The target was the heat shock protein Hsp20 from Pyrobaculum.

Target sequence: MEEIKKMIEELSRSFQKMVEDLKKEYRLSEEGEEVKVEIDMPGLEPSDIALSVTKDGTGIRAEGSRGDRRYSKFIRLPVKIDPSTVSALYRNGVLIITAKKVKEEEIRIPVRG

Starting minibinder: SERVMRKAVAFLKREAAKLRKRLLQGIKEYRQSEEDPDEGIQALLQFVKDGIADLKRLVEEELAKLEAEDAAENAS

This is the structural model for those sequences.
Amino acid sequence: MEEIKKMIEELSRSFQKMVEDLKKEYRLSEEGEEVKVEIDMPGLEPSDIALSVTKDGTGIRAEGSRGDRRYSKFIRLPVKIDPSTVSALYRNGVLIITAKKVKEEEIRIPVRG
Amino acid sequence: SERVMRKAVAFLKREAAKLRKRLLQGIKEYRQSEEDPDEGIQALLQFVKDGIADLKRLVEEELAKLEAEDAAENAS
């Protein structure tokens, strides 16, 4: 009984670690005026990957497949990005996305005398 | 007994392998999902919690069954 309980506890920890490690498959960071997103998508070629950004600059969609490998990720961004500044590099099984933040701009209203 | 324990461990390993296979399928579905990653991970953690609870119940039931069979053999 004690041995079986120990085995189940170890199994529980192992399965929880497998799930917790999924958090590491995607990384988002802010570096100055840029946002960087890295997504682990091993086993693909660049031509297998479809990347898009929402028009309002708040989301990134990355999809890719080859054979039985299939990835789909929608990443909600903490800040708005300028979709026209997005660039992507796929290297060593990682999709690396960079984009410039949109500065919250005040519209200057001319005052007439 | 050692025999009962050995059979219970074998049963645990078989059921654990089934749970692992379901977890791997769930992880595959998570990777293909457009759902918020944080919500997807929470769902998988709950799946693990529920699966482990079910595994405990199944093993306890199987152990009780094996102990009863062992007692019957020793009584004859």

All structures and binding outcomes here were computed predictions, with no experiments behind them.

## Variant 1

With Arg31Phe and Leu45Pro, predicted binding went down sharply. Binder Arg31 had formed a salt bridge with target Glu25 and a backbone hydrogen bond with target Ser72, while Leu45 rested against target Val19. The variant could not be placed reliably. Phenylalanine cannot form a salt bridge and proline disrupts helices, so either swap could have been responsible.

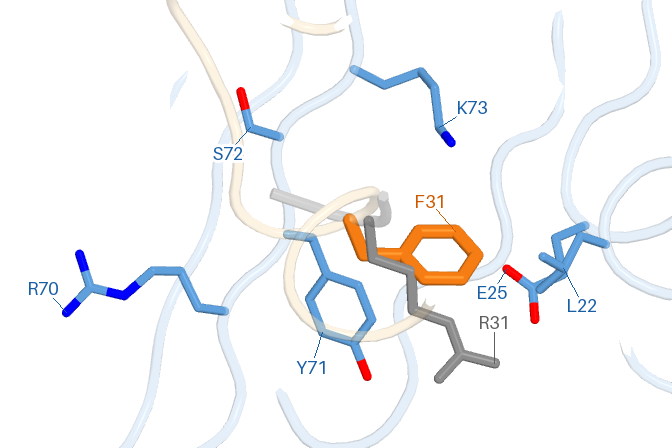
Arg31Phe overlaid on the earlier pose near target Glu25 and Ser72, with the old side chain gray, the new one orange and target residues blue. In every panel, a dashed line is a polar contact in that particular model; the text follows the consensus of the predictions, so the two can differ.

## Variant 2

Ala16Pro and Ile52Leu were predicted to be highly detrimental relative to the starting design. Both binder positions had touched target Leu11, with Ile52 also reaching target Ser12. No trustworthy complex emerged. Proline within the first helix was the likelier culprit, since it lacks the backbone hydrogen that helices use for bonding.

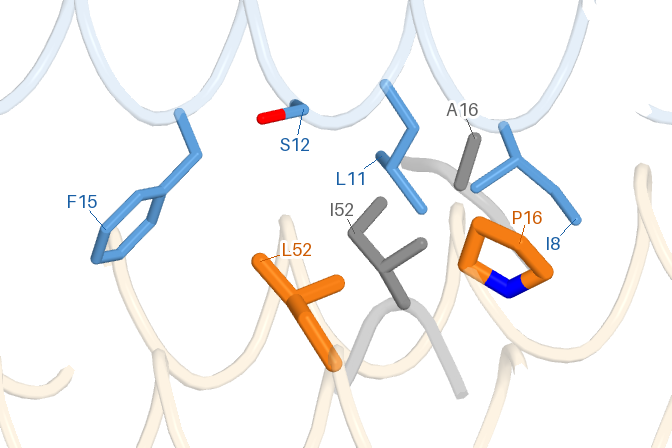
Ile52Leu and Ala16Pro beside target Ile8, Leu11, Ser12 and Phe15.

## Variant 3

Introducing Arg31Glu and Ile52Tyr gave much looser predicted binding, again without a dependable placement. Glutamate may have repelled target Glu25, and tyrosine may have been too bulky for the space beside target Leu11 and Ser12.

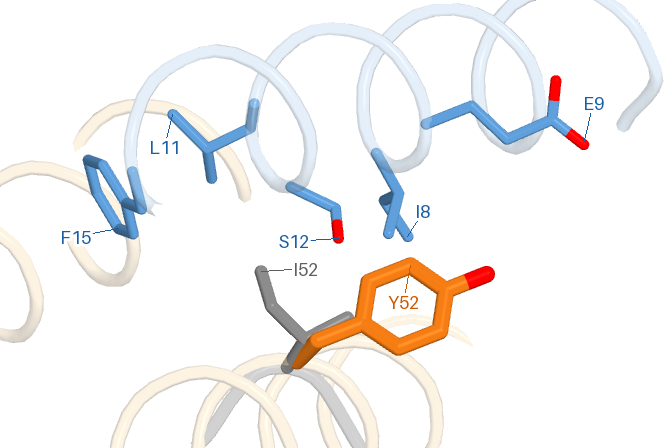
Ile52Tyr overlaid on the earlier pose near target Leu11 and Ser12.

## Variant 4

Judged against the starting design, Ala16Val and Val59Ile conferred essentially no change in predicted binding and were not kept. Binder Val16 still met target Leu11, and Ile59 still met target Ile4. Both sites apparently tolerated a slightly larger hydrophobic side chain.

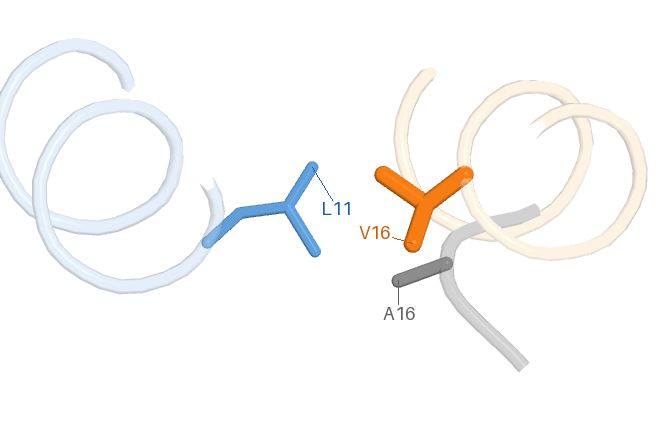
Ala16Val beside target Leu11.

## Variant 5

Gly26Ala, Lys56Glu and Glu61Ala rendered the binder more potent in the prediction, making this the best design so far. Binder positions 26 and 61 had no lasting target contact before or after, and position 56 stayed against target Ile8. Elsewhere, the backbone of binder Tyr30 gained a hydrogen bond to target Lys73. Alanine favors helices and may have steadied the fold, but no swap could be credited individually.

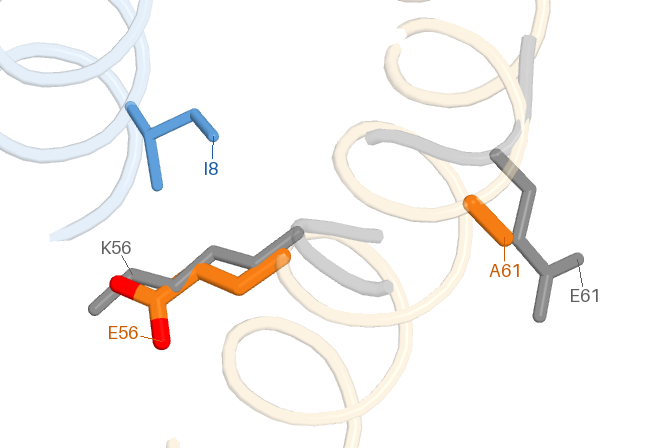
Lys56Glu and Glu61Ala, shown with target Ile8.

## Variant 6

With Lys13Tyr and Tyr30His, predicted binding went down. Binder position 13 switched from target Met7 to Leu11. Binder Tyr30 had lain against target Leu22 and Lys73, whereas histidine only grazed them and lost the hydrogen bond. The backbone bond of binder Arg31 also moved from target Ser72 to Phe74, suggesting that this region had slipped along the strand.

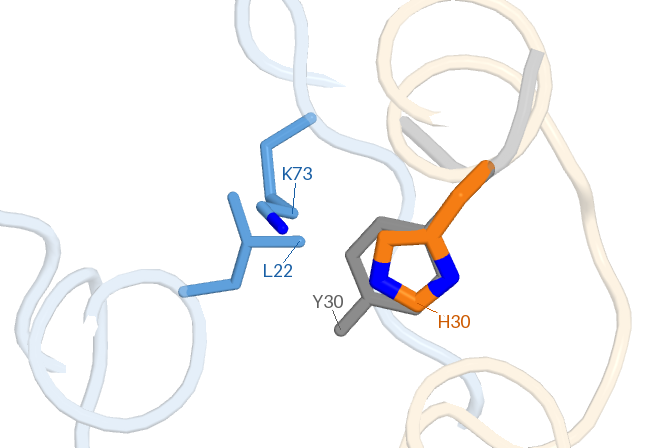
Tyr30His near target Leu22 and Lys73, with the old binder overlaid on the new pose.

## Variant 7

Leu12Glu, Ala16Val and Glu34Lys were predicted to be detrimental. Binder position 12 kept target Met7 but lost Ile8, plausibly because a charge suited that oily surface poorly. Binder Lys34 gave up a salt bridge with target Arg61 without forming one with nearby target Glu63. Val16, tolerated earlier, still touched target Leu11.

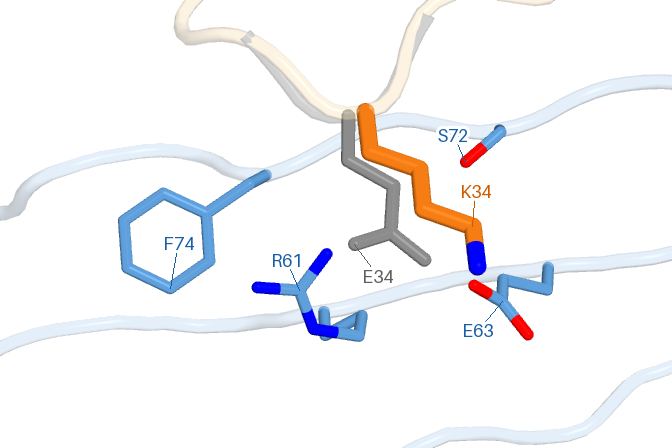
Glu34Lys near target Arg61, Glu63, Ser72 and Phe74.

## Variant 8

Introducing Glu34Gln and Glu39Ser loosened predicted binding. The two binder glutamates had formed salt bridges with target Arg61 and Arg76, respectively. Gln34 instead made hydrogen bonds to target Arg61 and Glu63, while Ser39 found no regular partner. The new bonds apparently did not repay the lost charge pairs.

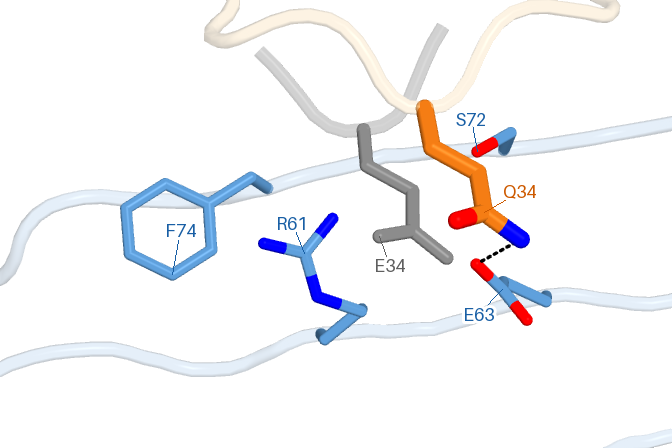
Glu34Gln near target Arg61, Glu63, Ser72 and Phe74.

## Variant 9

Judged against the best design so far, Ala17Arg, Gln25Asn and Gly40Lys diminished predicted binding. None of these positions consistently touched the target before or after, so their own contacts offered no explanation. The effect may have been indirect: binder Tyr30 lost its hold on target Lys73, and binder Arg31 came close to that lysine's like charge.

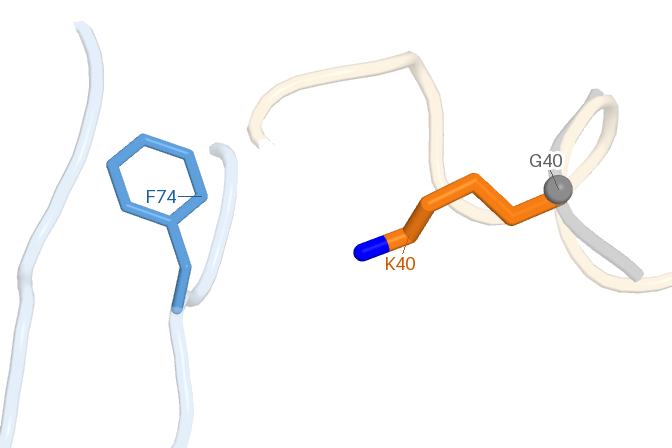
Gly40Lys near target Phe74, with the old binder overlaid on the new pose.

## Variant 10

Arg20Phe, Arg31Glu and Glu34Lys left the binder less potent in the prediction. Binder Phe20 kept target Phe15 and added Met18. However, position 31 lost its links to target Glu25 and Ser72, and position 34 lost its bridge to target Arg61. The charge reversals probably outweighed any extra hydrophobic packing.

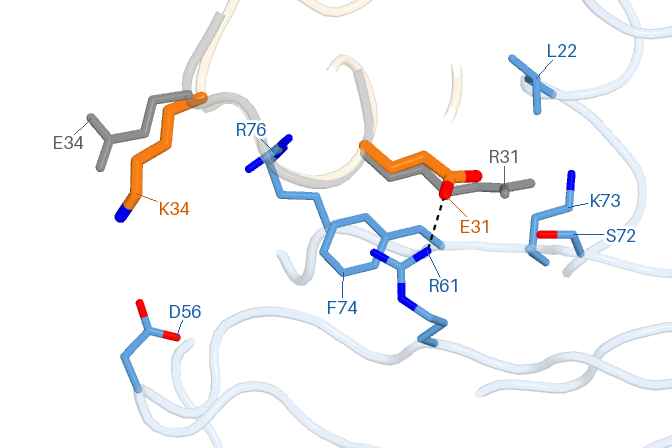
Arg31Glu and Glu34Lys near target Leu22, Arg61, Ser72 and Arg76, with the old binder overlaid on the new pose.

## Variant 11

With Leu24Lys, Glu35Gly and Pro37Ser, predicted binding fell. Binder Lys24 still reached target Met18, and Glu35 had had little contact to lose. Pro37, at the start of the second helix, had nestled against target Tyr26, Lys73 and Ile75, and serine held none of them. That patch may have preferred a nonpolar side chain.

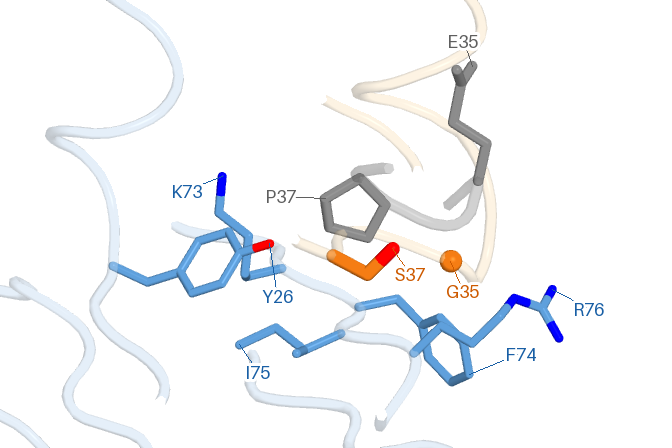
Pro37Ser and Glu35Gly near target Tyr26, Lys73, Phe74 and Ile75.

## Variant 12

Leu23Met and Ile41Asp were predicted to be severely detrimental, leaving the binder's placement uncertain. Binder Leu23 had touched target Phe15 and Met18, while Ile41 lay against target Val19, Leu22 and Lys23. Methionine preserves hydrophobic character, so the cost of burying a charged aspartate seemed the likelier cause.

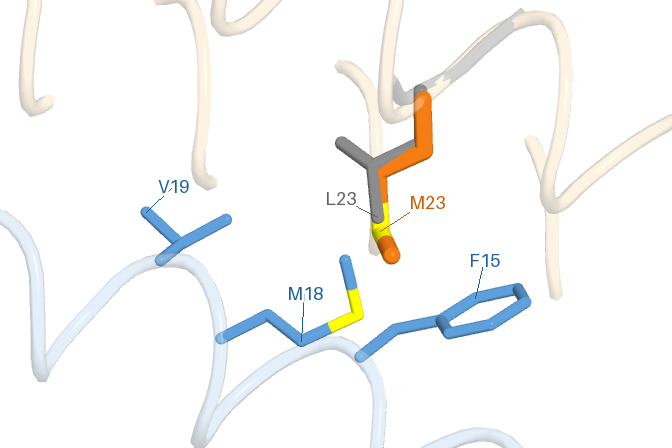
Leu23Met overlaid on the earlier pose near target Phe15, Met18 and Val19.

## Variant 13

Introducing Arg3Lys and Pro37Ala tightened predicted binding, and both joined the swaps from variant 5 in the best design so far. Binder position 3 remained out of contact. Ala37 still touched target Tyr26 and Lys73 and gained a backbone hydrogen bond with target Phe74. Unlike proline, alanine has a backbone NH to donate, which may explain the gain. Serine has one too, but had not kept the packing.

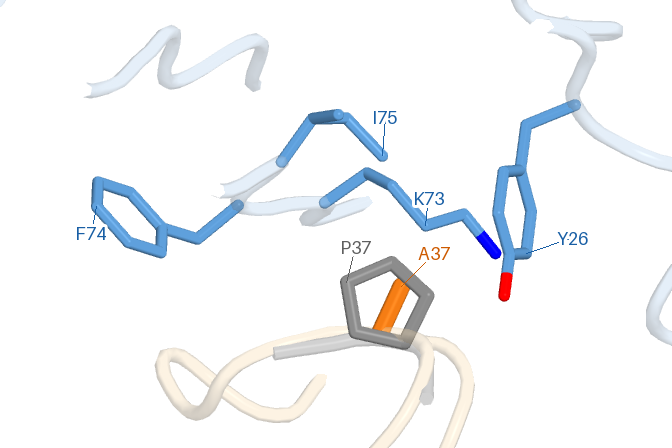
Pro37Ala beside target Tyr26, Lys73, Phe74 and Ile75.

## Variant 14

Judged against variant 13, Arg20Gly and Glu34Gly improved predicted binding and were carried forward. Binder position 20 largely let go of target Phe15. Gly34 kept a backbone hydrogen bond to target Arg61, gained one with target Ser72 and removed a negative charge near target Glu63. The lysine and glutamine variants had also removed that charge yet fared worse, so glycine's small size and flexibility may have mattered.

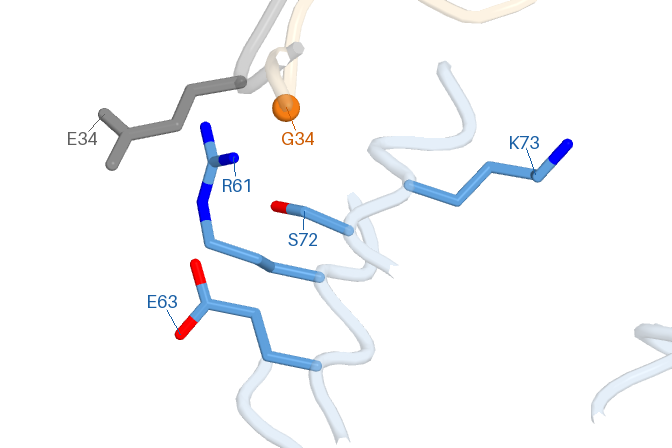
Glu34Gly near target Arg61, Glu63, Ser72 and Lys73.

## Variant 15

Ile27Val and Glu56Gln left the binder about equally potent in the prediction and were not kept. The shorter binder Val27 retained target Leu22 but lost Met18. Gln56 lay against target Ile8 as lysine and glutamate had, suggesting that this contact depended little on charge.

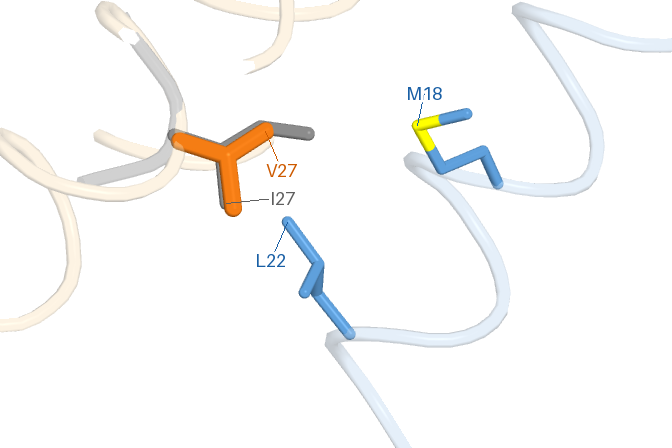
Ile27Val beside target Met18 and Leu22.

## Variant 16

With Arg31Glu, Gln32Leu and Ile41Trp, predicted binding dropped steeply. Binder position 31 lost target Glu25 and Ser72, position 32 lost target Arg70, and the unchanged Gly34 lost its hydrogen bonds. Trp41 stayed on the target helix but no longer reached target Tyr26. Much of the grip on the target's strands seemed to have come undone.

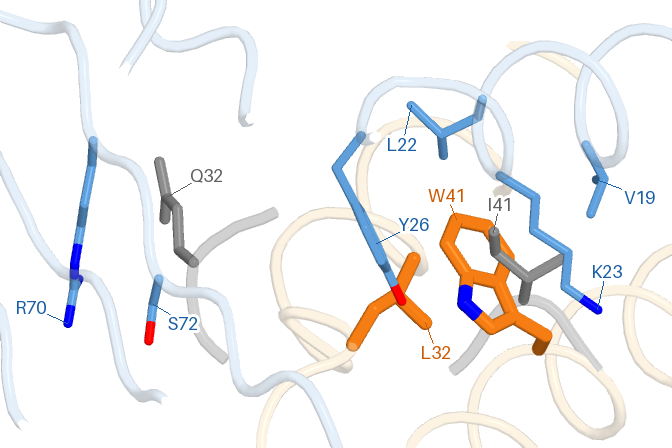
Ile41Trp and Gln32Leu, shown with target Val19, Leu22, Lys23, Tyr26 and Arg70.

## Variant 17

Arg31Ile, Asp36Glu and Glu39Tyr were predicted to be strongly detrimental. Binder Ile31 merely brushed target Leu22, replacing none of arginine's polar bonds. Asp36 and Glu39 had both formed salt bridges with target Arg76, and neither replacement did. Since Glu36 was still acidic, charge alone evidently did not secure that pairing.

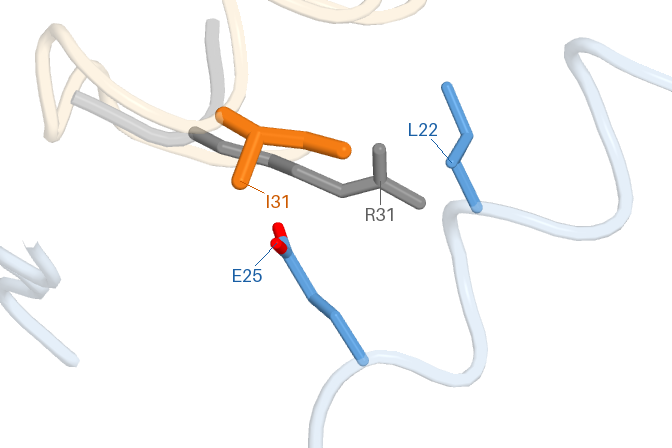
Arg31Ile near target Leu22 and Glu25.

## Variant 18

Introducing Gly20Lys and Arg31Tyr gave far looser predicted binding. Binder Lys20 restored packing against target Phe15, but Tyr31 lost the bonds to target Glu25 and Ser72. Every variant that replaced Arg31 had fared worse, pointing to that residue's importance, although it was never swapped alone.

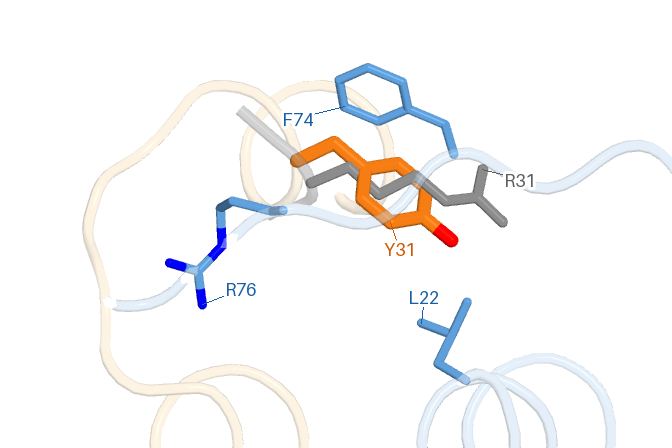
Arg31Tyr near target Leu22, Phe74 and Arg76, with the old binder overlaid on the new pose.

## The final design

Variant 14 was the best overall, with far better predicted binding than the start and a confidently modelled interface. It carried Arg3Lys, Arg20Gly, Gly26Ala, Glu34Gly, Pro37Ala, Lys56Glu and Glu61Ala.

Final sequence: SEKVMRKAVAFLKREAAKLGKRLLQAIKEYRQSGEDADEGIQALLQFVKDGIADLERLVEAELAKLEAEDAAENAS

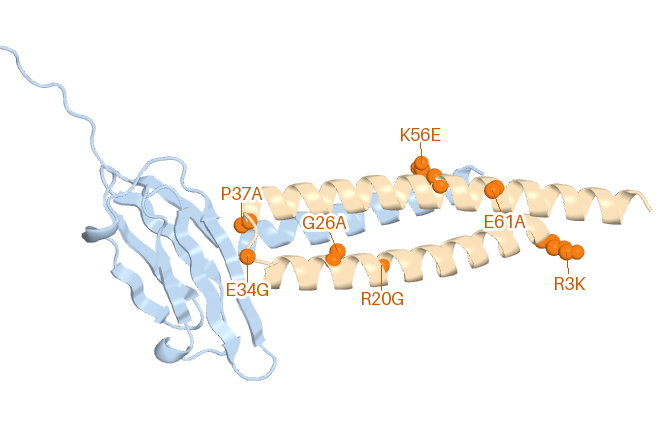
The whole final complex, with the target pale blue, the binder pale orange and side chains that differ from the start as orange spheres.

The predictions favored a long hydrophobic face against the target helix, from its Ile4 to its Leu22. The binder's first helix supplied Met5, Val9, Leu12, Ala16, Leu19, Leu23, Ile27 and Tyr30, and its second supplied Ile41, Leu44, Leu45, Val48, Ile52 and Val59. Modest changes in size were tolerated at positions 16, 27 and 59.

Around the binder's loop, they favored arginine at 31 for target Glu25, and aspartate at 36 and glutamate at 39 for target Arg76. The small Gly34 and Ala37 appeared to let the binder's backbone bond with the target strand at Ser72 and Phe74.

Because swaps always came in groups, individual lessons remained inferences. Still, the predictions argued against prolines in mid-helix, charges at hydrophobic positions such as 12 and 41, histidine at 30, serine at 37, lysine at 34 and, most consistently, replacing Arg31.